A minibinder for a polyketide cyclase family protein

A tryptophan on a helix of the target lies among the binder's phenylalanines, in a hydrophobic patch bordered by arginines. The target is a Thermoactinomycetaceae protein of the polyketide cyclase / dehydrase and lipid transport family.

Target sequence: MHFTLETEVQTSKEQLFDCLTTEGSLKRWIPPLVRMDYENMAEENSWNGTQFTLHLRPGRKVRMVRGEIVAYRRPELFGVRLYLRSNNIVDLFCDLKEEQGKVYLQCDCEVSNAEGVGGVMGRWSAWQVRRVLASRLKDLKSITEERSISA

Starting binder, 85 residues: INFVLYYFAEFFAQMDEETAERFQELFQKVYDELAEENPGGYDEDNEEDQVELFTEIFRRMKPQLSPEVVELFERLLEDLEEEAA

Co-folded model of the target and the binder:
């Protein structure tokens, strides 16, 4: 199940990309995020194929979400795959295009299941993921624009 | 969101497709009404808020649900509360 979200951020491509990809910045627009652990700790080189674990505290418990970076071309393209419970997979691709001090962020999202859960459950899953992502992108815009103004 | 996707998969599997479609449509309608009444009142990233939101949606939907679906939804909400606790 596929959907696209778009937003406009008054910043530079480099600043927005770093907000999308840097743990310190992620914590500002993803409040439940406690930390990220990278399995291979490839700090300076190819990020494609890098596996990570998100540690989130959305309530009283810490939840872990495994993921993989599947596209990385700073400052224009960032893609991840998230492995959710019950074999649900979220693929998220962020494409950045800068124009006159604005960046158009296009997030293409695919929500799928390895067991091929169809119909209503597929639409339900996409609806849930979409509303969460839309909320997070709104905060991303606010935080990134606040940084740009301060700079 | 992760635990919501897990528990709702079992929930929908226990009903026929037509019933699941009508449930989903009504659920989303009630959600939209609540979101319009209180914008930002429920944090999508907060598990307690999501349990509270789904409980209120259930209360509004209940008169329009069959007794069988009501029981399934009550069990779903109990599971979500335990998972979040």
């Amino acid at each position: 199940m596929h959907f696209t979200l778009e937003t406009e951020v008054q910043t530079s491509k480099e600043q927005l990309f770093d907000c999308l990809t840097t743990e310190g910045s992620l914590k500002r627009w993803i409040p439940p995020l406690v930390r990220m652990d990278y399995e291979n700790m490839a700090e300076e080189n190819s990020w494609n194929g890098t596996q990570f674990t998100l540690h989130l505290r959305p309530g009283r418990k810490v939840r872990m979400v495994r993921g993989e970076i599947v596209a990385y071309r700073r400052p224009e393209l960032f893609g991840v795959r998230l492995y959710l419970r019950s074999n649900n997979i979220v693929d998220l691709f962020c494409d950045l295009k800068e124009e006159q001090g604005k960046v158009y962020l296009q997030c293409d999202c695919e929500v799928s299941n390895a067991e091929g859960v169809g119909g209503v459950m597929g639409r339900w899953s996409a609806w849930q993921v979409r509303r969460v992502l839309a909320s997070r992108l709104k905060d991303l815009k606010s935080i990134t624009e606040e940084r740009s103004i301060s700079a | 969101i992760n635990f919501v996707l897990y528990y709702f998969a079992e929930f929908f599997a226990q009903m026929d497709e037509e019933t699941a479609e009508r449930f989903q449509e009504l659920f989303q309608k009630v959600y939209d009404e609540l979101a319009e009444e209180n914008p930002g009142g429920y944090d999508e990233d907060n598990e307690e808020d999501q349990v509270e939101l789904f409980t209120e949606i259930f209360r509004r939907m209940k008169p329009q649900l069959s007794p069988e679906v009501v029981e399934l939804f009550e069990r779903l909400l109990e599971d979500l509360e335990e998972e979040a606790a």

That tryptophan is W124, and the binder's first two helices cover it along with target V120, M121 and W127. The binder's middle loop and third helix reach target R131, R136 and the loop around P58, while its last helix meets target K61, R63 and R85. All structures and outcomes here are computed, so the rankings express predicted interface quality, untested by experiment. Each trial changes the running best, initially the starting binder.

Trial 1. I1→F + Y7→D + A9→V + E48→L ranks far worse than the start. Binder I1 had rested against target Q128, V129 and V132, A9 against M121, and E48 had paired with R60; Y7 had no regular partner. The variant cannot be placed reliably, so crowding by larger side chains and loss of the charge pair are only possible causes.

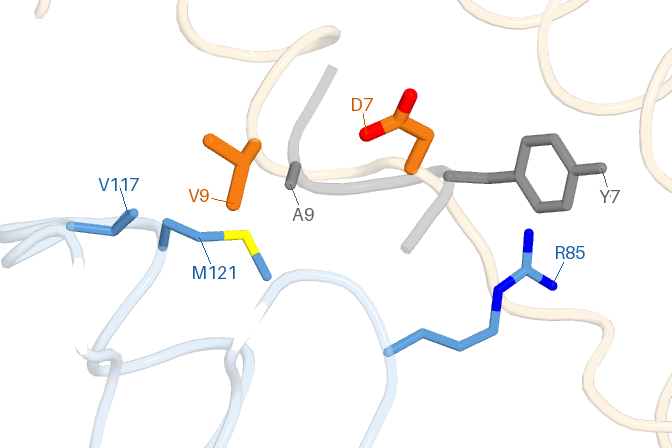
A9→V and Y7→D laid onto the earlier pose, with old side chains gray, new ones orange, and target R85, V117 and M121 blue. In every panel, a dashed line is a polar contact in that particular model; the text follows the consensus of the predictions, so the two can differ.

Trial 2. Y6→P + Q28→R + Q50→E comes out far ahead in the prediction and becomes the running best. In the binder's third helix, E50 turns a hydrogen bond with target R131 into a salt bridge. P6 and R28 keep their predecessors' contacts with target R85 and W127. Binder F3 gains a backbone hydrogen bond to target R85, and L5 trades target Q128 for the hydrophobic L84 and M121. Both charge pairing and a reseated first helix plausibly help, though no change is tested alone.

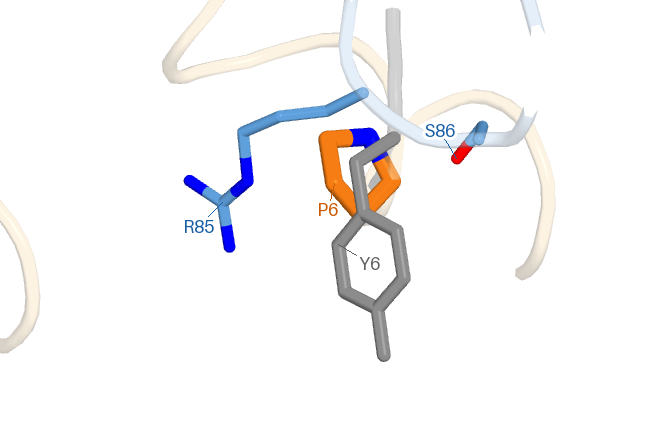
Y6→P beside target R85 and S86.

Trial 3. With F3→M + L5→V + E44→Q + E50→Q, the design ranks far worse. Binder E44 and E50 had both formed salt bridges with target R131, which neutral glutamines cannot do. The shorter V5 only grazes target N88 and S125, leaving L84 and M121, and position 3 loses its backbone bond to target R85. Much of what the previous trial gained is undone, which probably explains the fall.

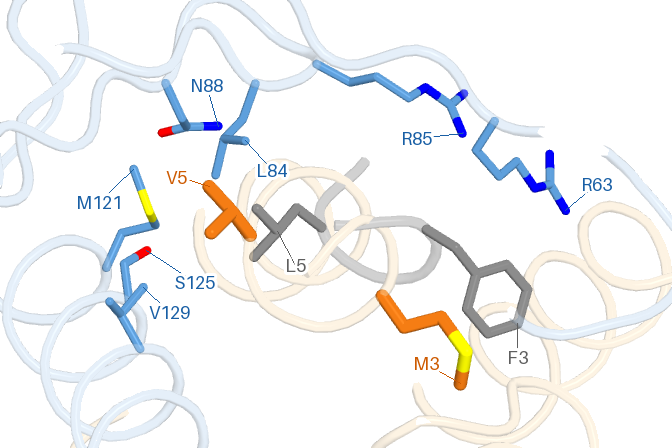
L5→V and F3→M with target R63, L84, R85, N88, M121 and S125.

Trial 4. N2→L + F8→I + E50→P comes out behind in the prediction. The binder adopts a different pose, with L2 against target L54, L56 and L82, whereas N2 had bonded to the backbone of target R85. I8 keeps target W124 but exchanges M121 for S125, and P50 touches target W127 in place of the R131 salt bridge. The new hydrophobic contacts apparently do not repay what is lost.

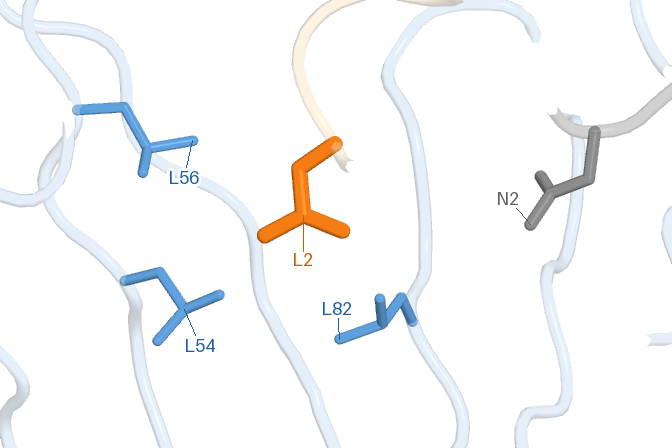
N2→L near target L54, L56 and L82, with the old binder laid onto the new pose.

Trial 5. F3→D + F12→N + D45→E ranks far worse than the running best. No dependable pose emerges. In the first helix, binder F12 had covered target V120 and W124, a surface that a small polar amide should suit poorly. Yet F3 had bonded to target R85 and D45 had paired with target R136, so the cause cannot be narrowed to position 12.

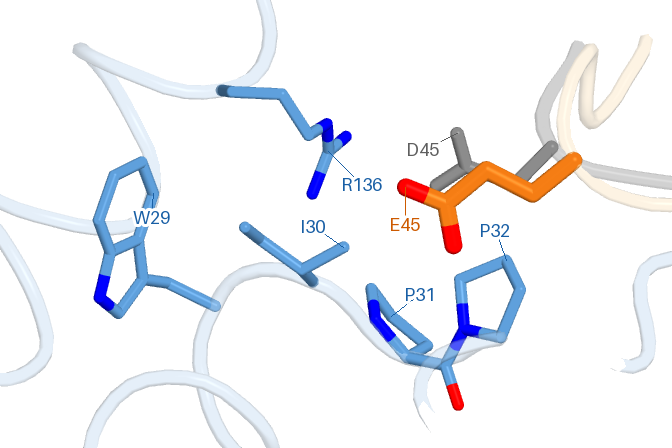
D45→E laid onto the earlier pose, near target W29, P31, P32 and R136.

Trial 6. The prediction puts I1→V + D45→E + N46→L far behind. Binder I1 had lain against target Q128, V129 and V132, while in the middle loop D45 met target P32 and R136 and N46 brushed P58. Valine shortens a hydrophobic side chain, glutamate lengthens an acid, and leucine replaces a polar loop residue. The variant has no trustworthy placement, and the old contacts do not explain so large a drop.

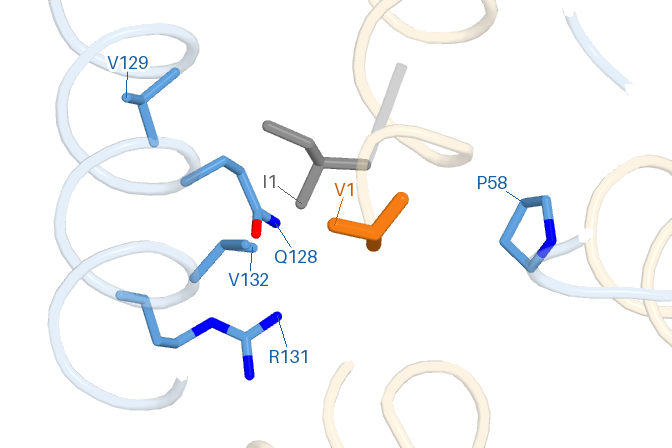
I1→V with target Q128, V129 and V132.

Trial 7. F8→Y + Q24→H + E83→S ranks worse. In the last helix, binder S83 keeps the backbone hydrogen bonds to target K61 and R63 but lacks the charge to pair with R63 and R85. H24 loses glutamine's bond to the backbone of target V120, while Y8 retains target M121 and W124. Binder E17 also parts from target R123. The missing polar contacts are a likely cost.

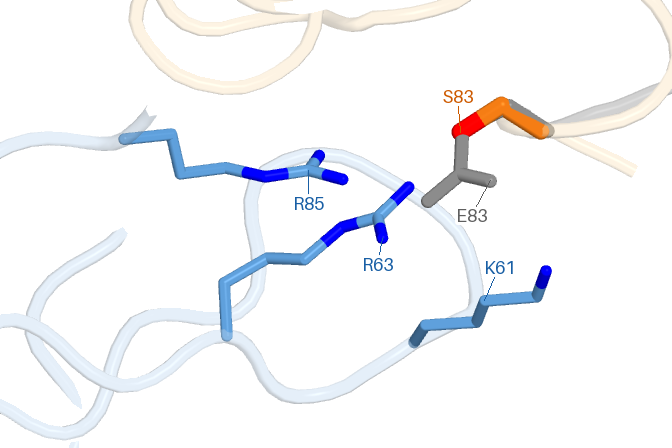
E83→S beside target K61, R63 and R85.

Trial 8. E17→R + Q24→M + E83→D comes out about level, and the running best stays. Binder D83 keeps the salt bridges to target R63 and R85 and adds K61, suggesting that a shorter acid can serve this basic cluster. In the second helix, R17 gives up the pairing with target R123, while M24 lies against that arginine but loses the bond to target V120. Gains and losses may cancel.

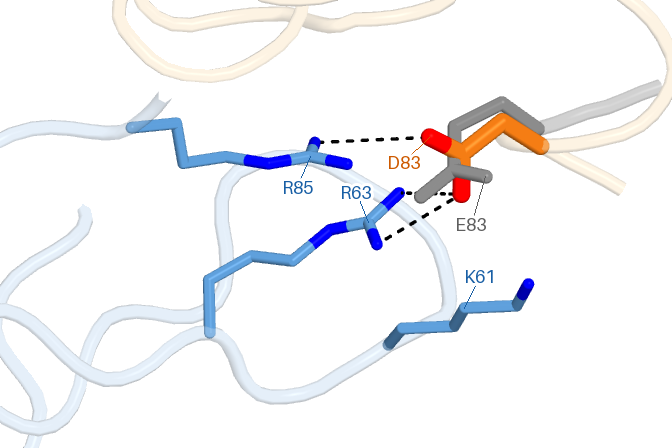
E83→D beside target K61, R63 and R85.

Trial 9. N2→Q + E21→D + A84→G falls far behind in the prediction. Binder N2 had bonded to the backbone of target R85, E21 had paired with target R123, and A84 had scarcely met the target. Altered reach could disturb those polar contacts, and glycine could loosen the last helix, but without a credible pose these remain guesses.

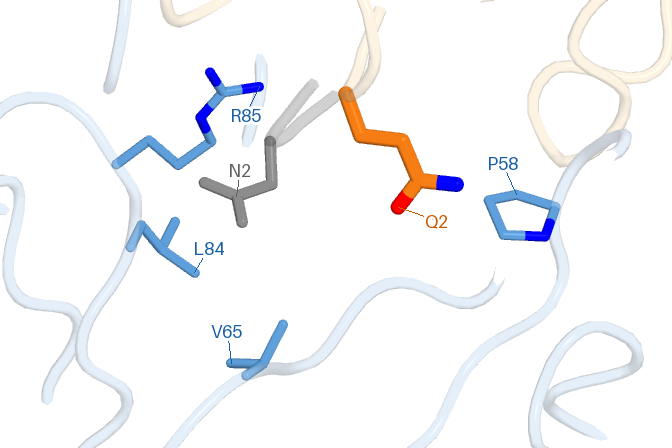
N2→Q laid onto the earlier pose, near target P58, V65, L84 and R85.

Trial 10. F3→E + L5→M + A9→S + E83→D ranks far worse. Its placement is uncertain. Binder L5 had fitted among target L84, N88, M121 and S125, with A9 also against M121, and a flexible methionine and polar serine may suit that surface less well. Since D83 appeared without net harm in trial 8, suspicion falls mainly on the changes near the N terminus, including the new charge at position 3.

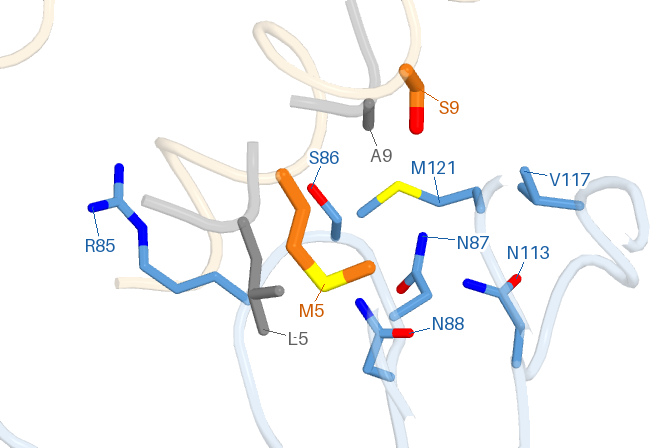
L5→M and A9→S laid onto the earlier pose, near target R85, N88, V117 and M121.

Trial 11. E18→R + E44→P + D45→E ranks better, and all three changes are carried forward. In the middle loop, binder P44 gives up a salt bridge with target R131 to rest on V132 and S135, while binder E50 remains to pair with the arginine. E45 keeps the salt bridge to target R136 and also lies against it; position 18 has no steady partner before or after. Proline may help by stiffening the loop. D45→E, present in two earlier losses, is evidently tolerable in this company.

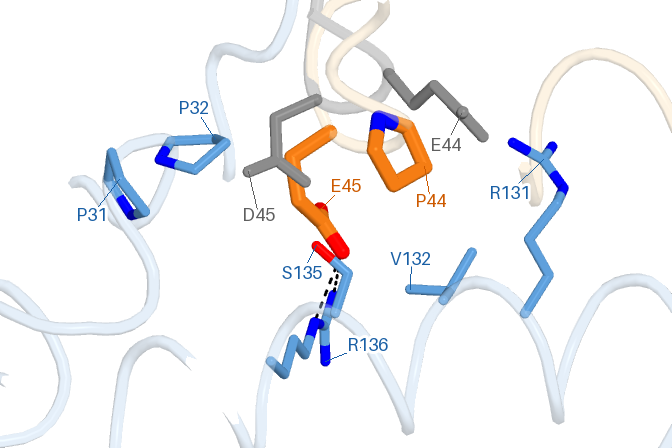
D45→E and E44→P with target P32, R131, V132, S135 and R136.

Trial 12. F12→W + R28→M + P44→W comes out far behind the new running best. Each new side chain finds contacts: W12 adds target M121, M28 adds W124, and W44 reaches W127 and R131 while leaving S135. However, binder L5 loses target S125 and A9 loses target M121. The added bulk may unseat the first helix, and the loop may miss its proline.

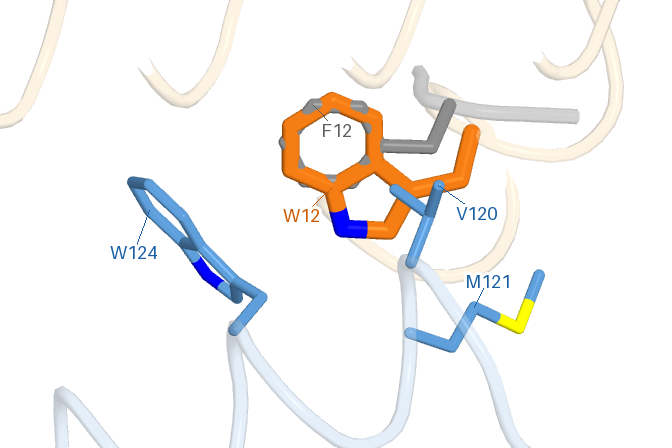
F12→W with target V120, M121 and W124.

Trial 13. A9→G + E21→M + R28→F + E47→F ranks far worse. Binder M21 and F47 keep their packing but forfeit salt bridges to target R123 and R63, and position 47 loses its backbone bond with target P58. G9 hardly reaches target M121. The pose shifts, drawing binder N2 off target R85 and L5 off L84. The broader contact of F28 with target R123, W124 and W127 seems inadequate compensation.

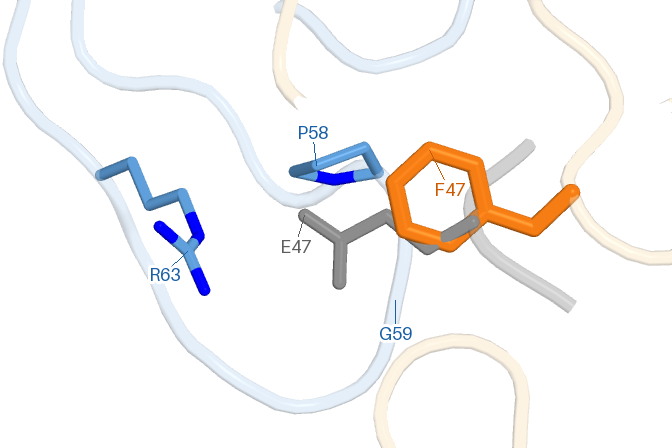
E47→F beside target P58, G59 and R63.

Trial 14. With A20→T + E82→D + E83→R, the design lands far behind in the prediction. No reliable complex results. Binder E83 had paired with target R63 and R85, so arginine there would be expected to meet repulsion. Threonine, less suited to helices than alanine, could also disturb position 20 against target V120. Binder E82 had only skimmed target K61.

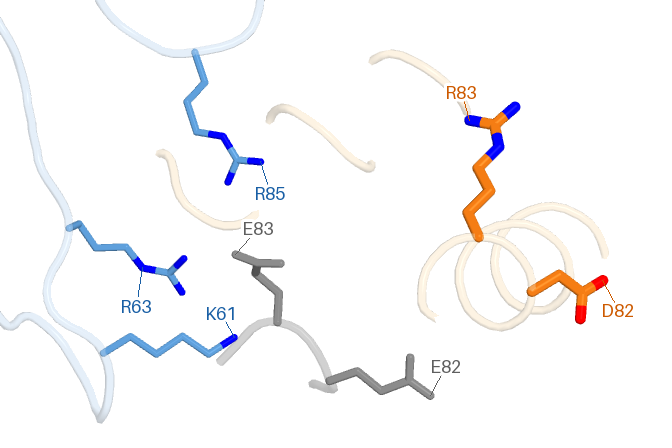
E83→R and E82→D laid onto the earlier pose, near target K61, R63 and R85.

Trial 15. F3→Y + P6→S + E83→Q ranks far worse. All three binder positions had bordered target R85: F3 loosely, P6 by packing, and E83 through a salt bridge. Removing both the proline ring and the negative charge may leave that arginine poorly matched, although the modelled pose is too doubtful to show it.

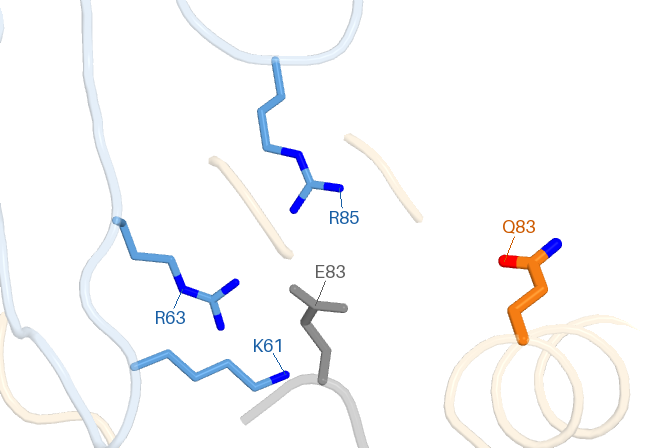
E83→Q laid onto the earlier pose, near target K61, R63 and R85.

Trial 16. N2→G + A20→E + E21→A comes out far behind in the prediction. The variant finds no settled position. In the binder's second helix, the changes put a charge where A20 had touched hydrophobic target V120 and remove the acid paired with target R123; either could be costly. Glycine also removes the side chain that had bonded to the backbone of target R85.

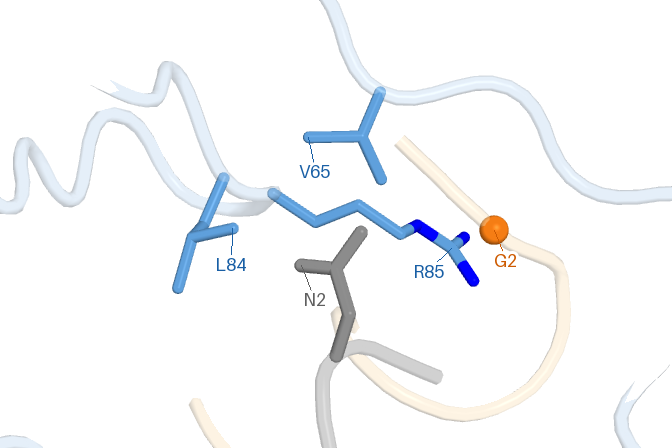
N2→G laid onto the earlier pose, near target V65, L84 and R85.

Trial 17. N2→G + F8→W + Q24→E + E45→D ranks better and becomes the running best. Binder W8 spans target M121 and W124, where F8 had reached only W124. E24 takes over the salt bridge to target R123 from binder E21, D45 keeps target R136, and binder Y31 gains a hydrogen bond to target R131. The larger ring and relocated charge pair may both contribute. G2 makes only faint contact with target R85, suggesting that the asparagine is dispensable here and that trial 16 suffered more from its other changes.

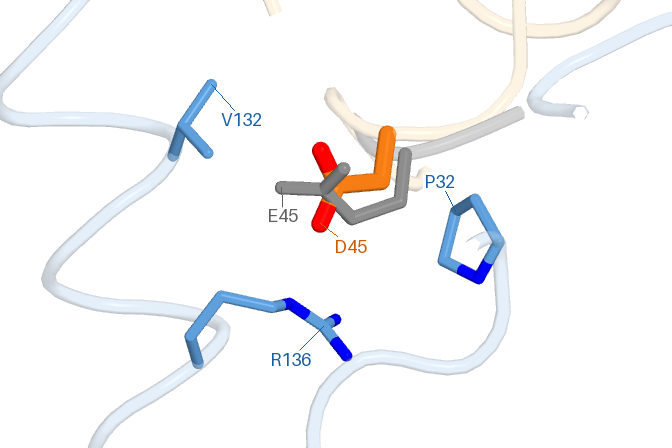
E45→D with target P32, V132 and R136.

The design from trial 17 is the best overall and ranks far better than the start, with a confidently predicted interface. It carries N2→G + Y6→P + F8→W + E18→R + Q24→E + Q28→R + E44→P + Q50→E.

Final sequence: IGFVLPYWAEFFAQMDERTAERFEELFRKVYDELAEENPGGYDPDNEEDEVELFTEIFRRMKPQLSPEVVELFERLLEDLEEEAA

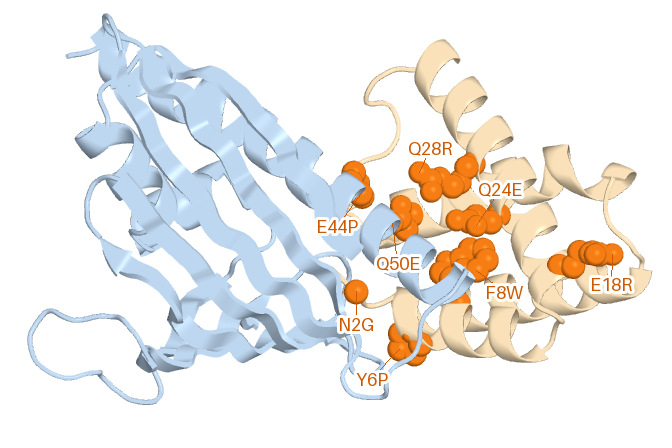
The final complex, with the target pale blue, the binder pale orange, and side chains that differ from the start as orange spheres.

The predictions favor a binder that lays a fitted hydrophobic face over target V120, M121, W124 and W127. Aromatic rings at binder positions 8, 12, 27 and 31 supply much of it, with small alanines at 9 and 20, while I1 and L5 extend it to target L84. Prolines at 6 and 44, against target R85 and V132 respectively, each belong to an improved design, though their separate contributions are unknown.

Around that face, the predictions favor acids opposite the target's arginines: binder 21 or 24 for R123, 50 for R131, 43 and 45 for R136, 47 for R63, and 83 for R63 and R85. Either aspartate or glutamate can serve at 45 and 83. The combinations to avoid, as computed, are those that neutralize 50, neutralize or reverse 83, trade these acids for hydrophobic residues, shorten L5, or put polar side chains at 9, 12 or 20. Extra bulk depends on its place: tryptophan at 8 accompanies a predicted gain, whereas tryptophans at 12 and 44 accompany a large loss.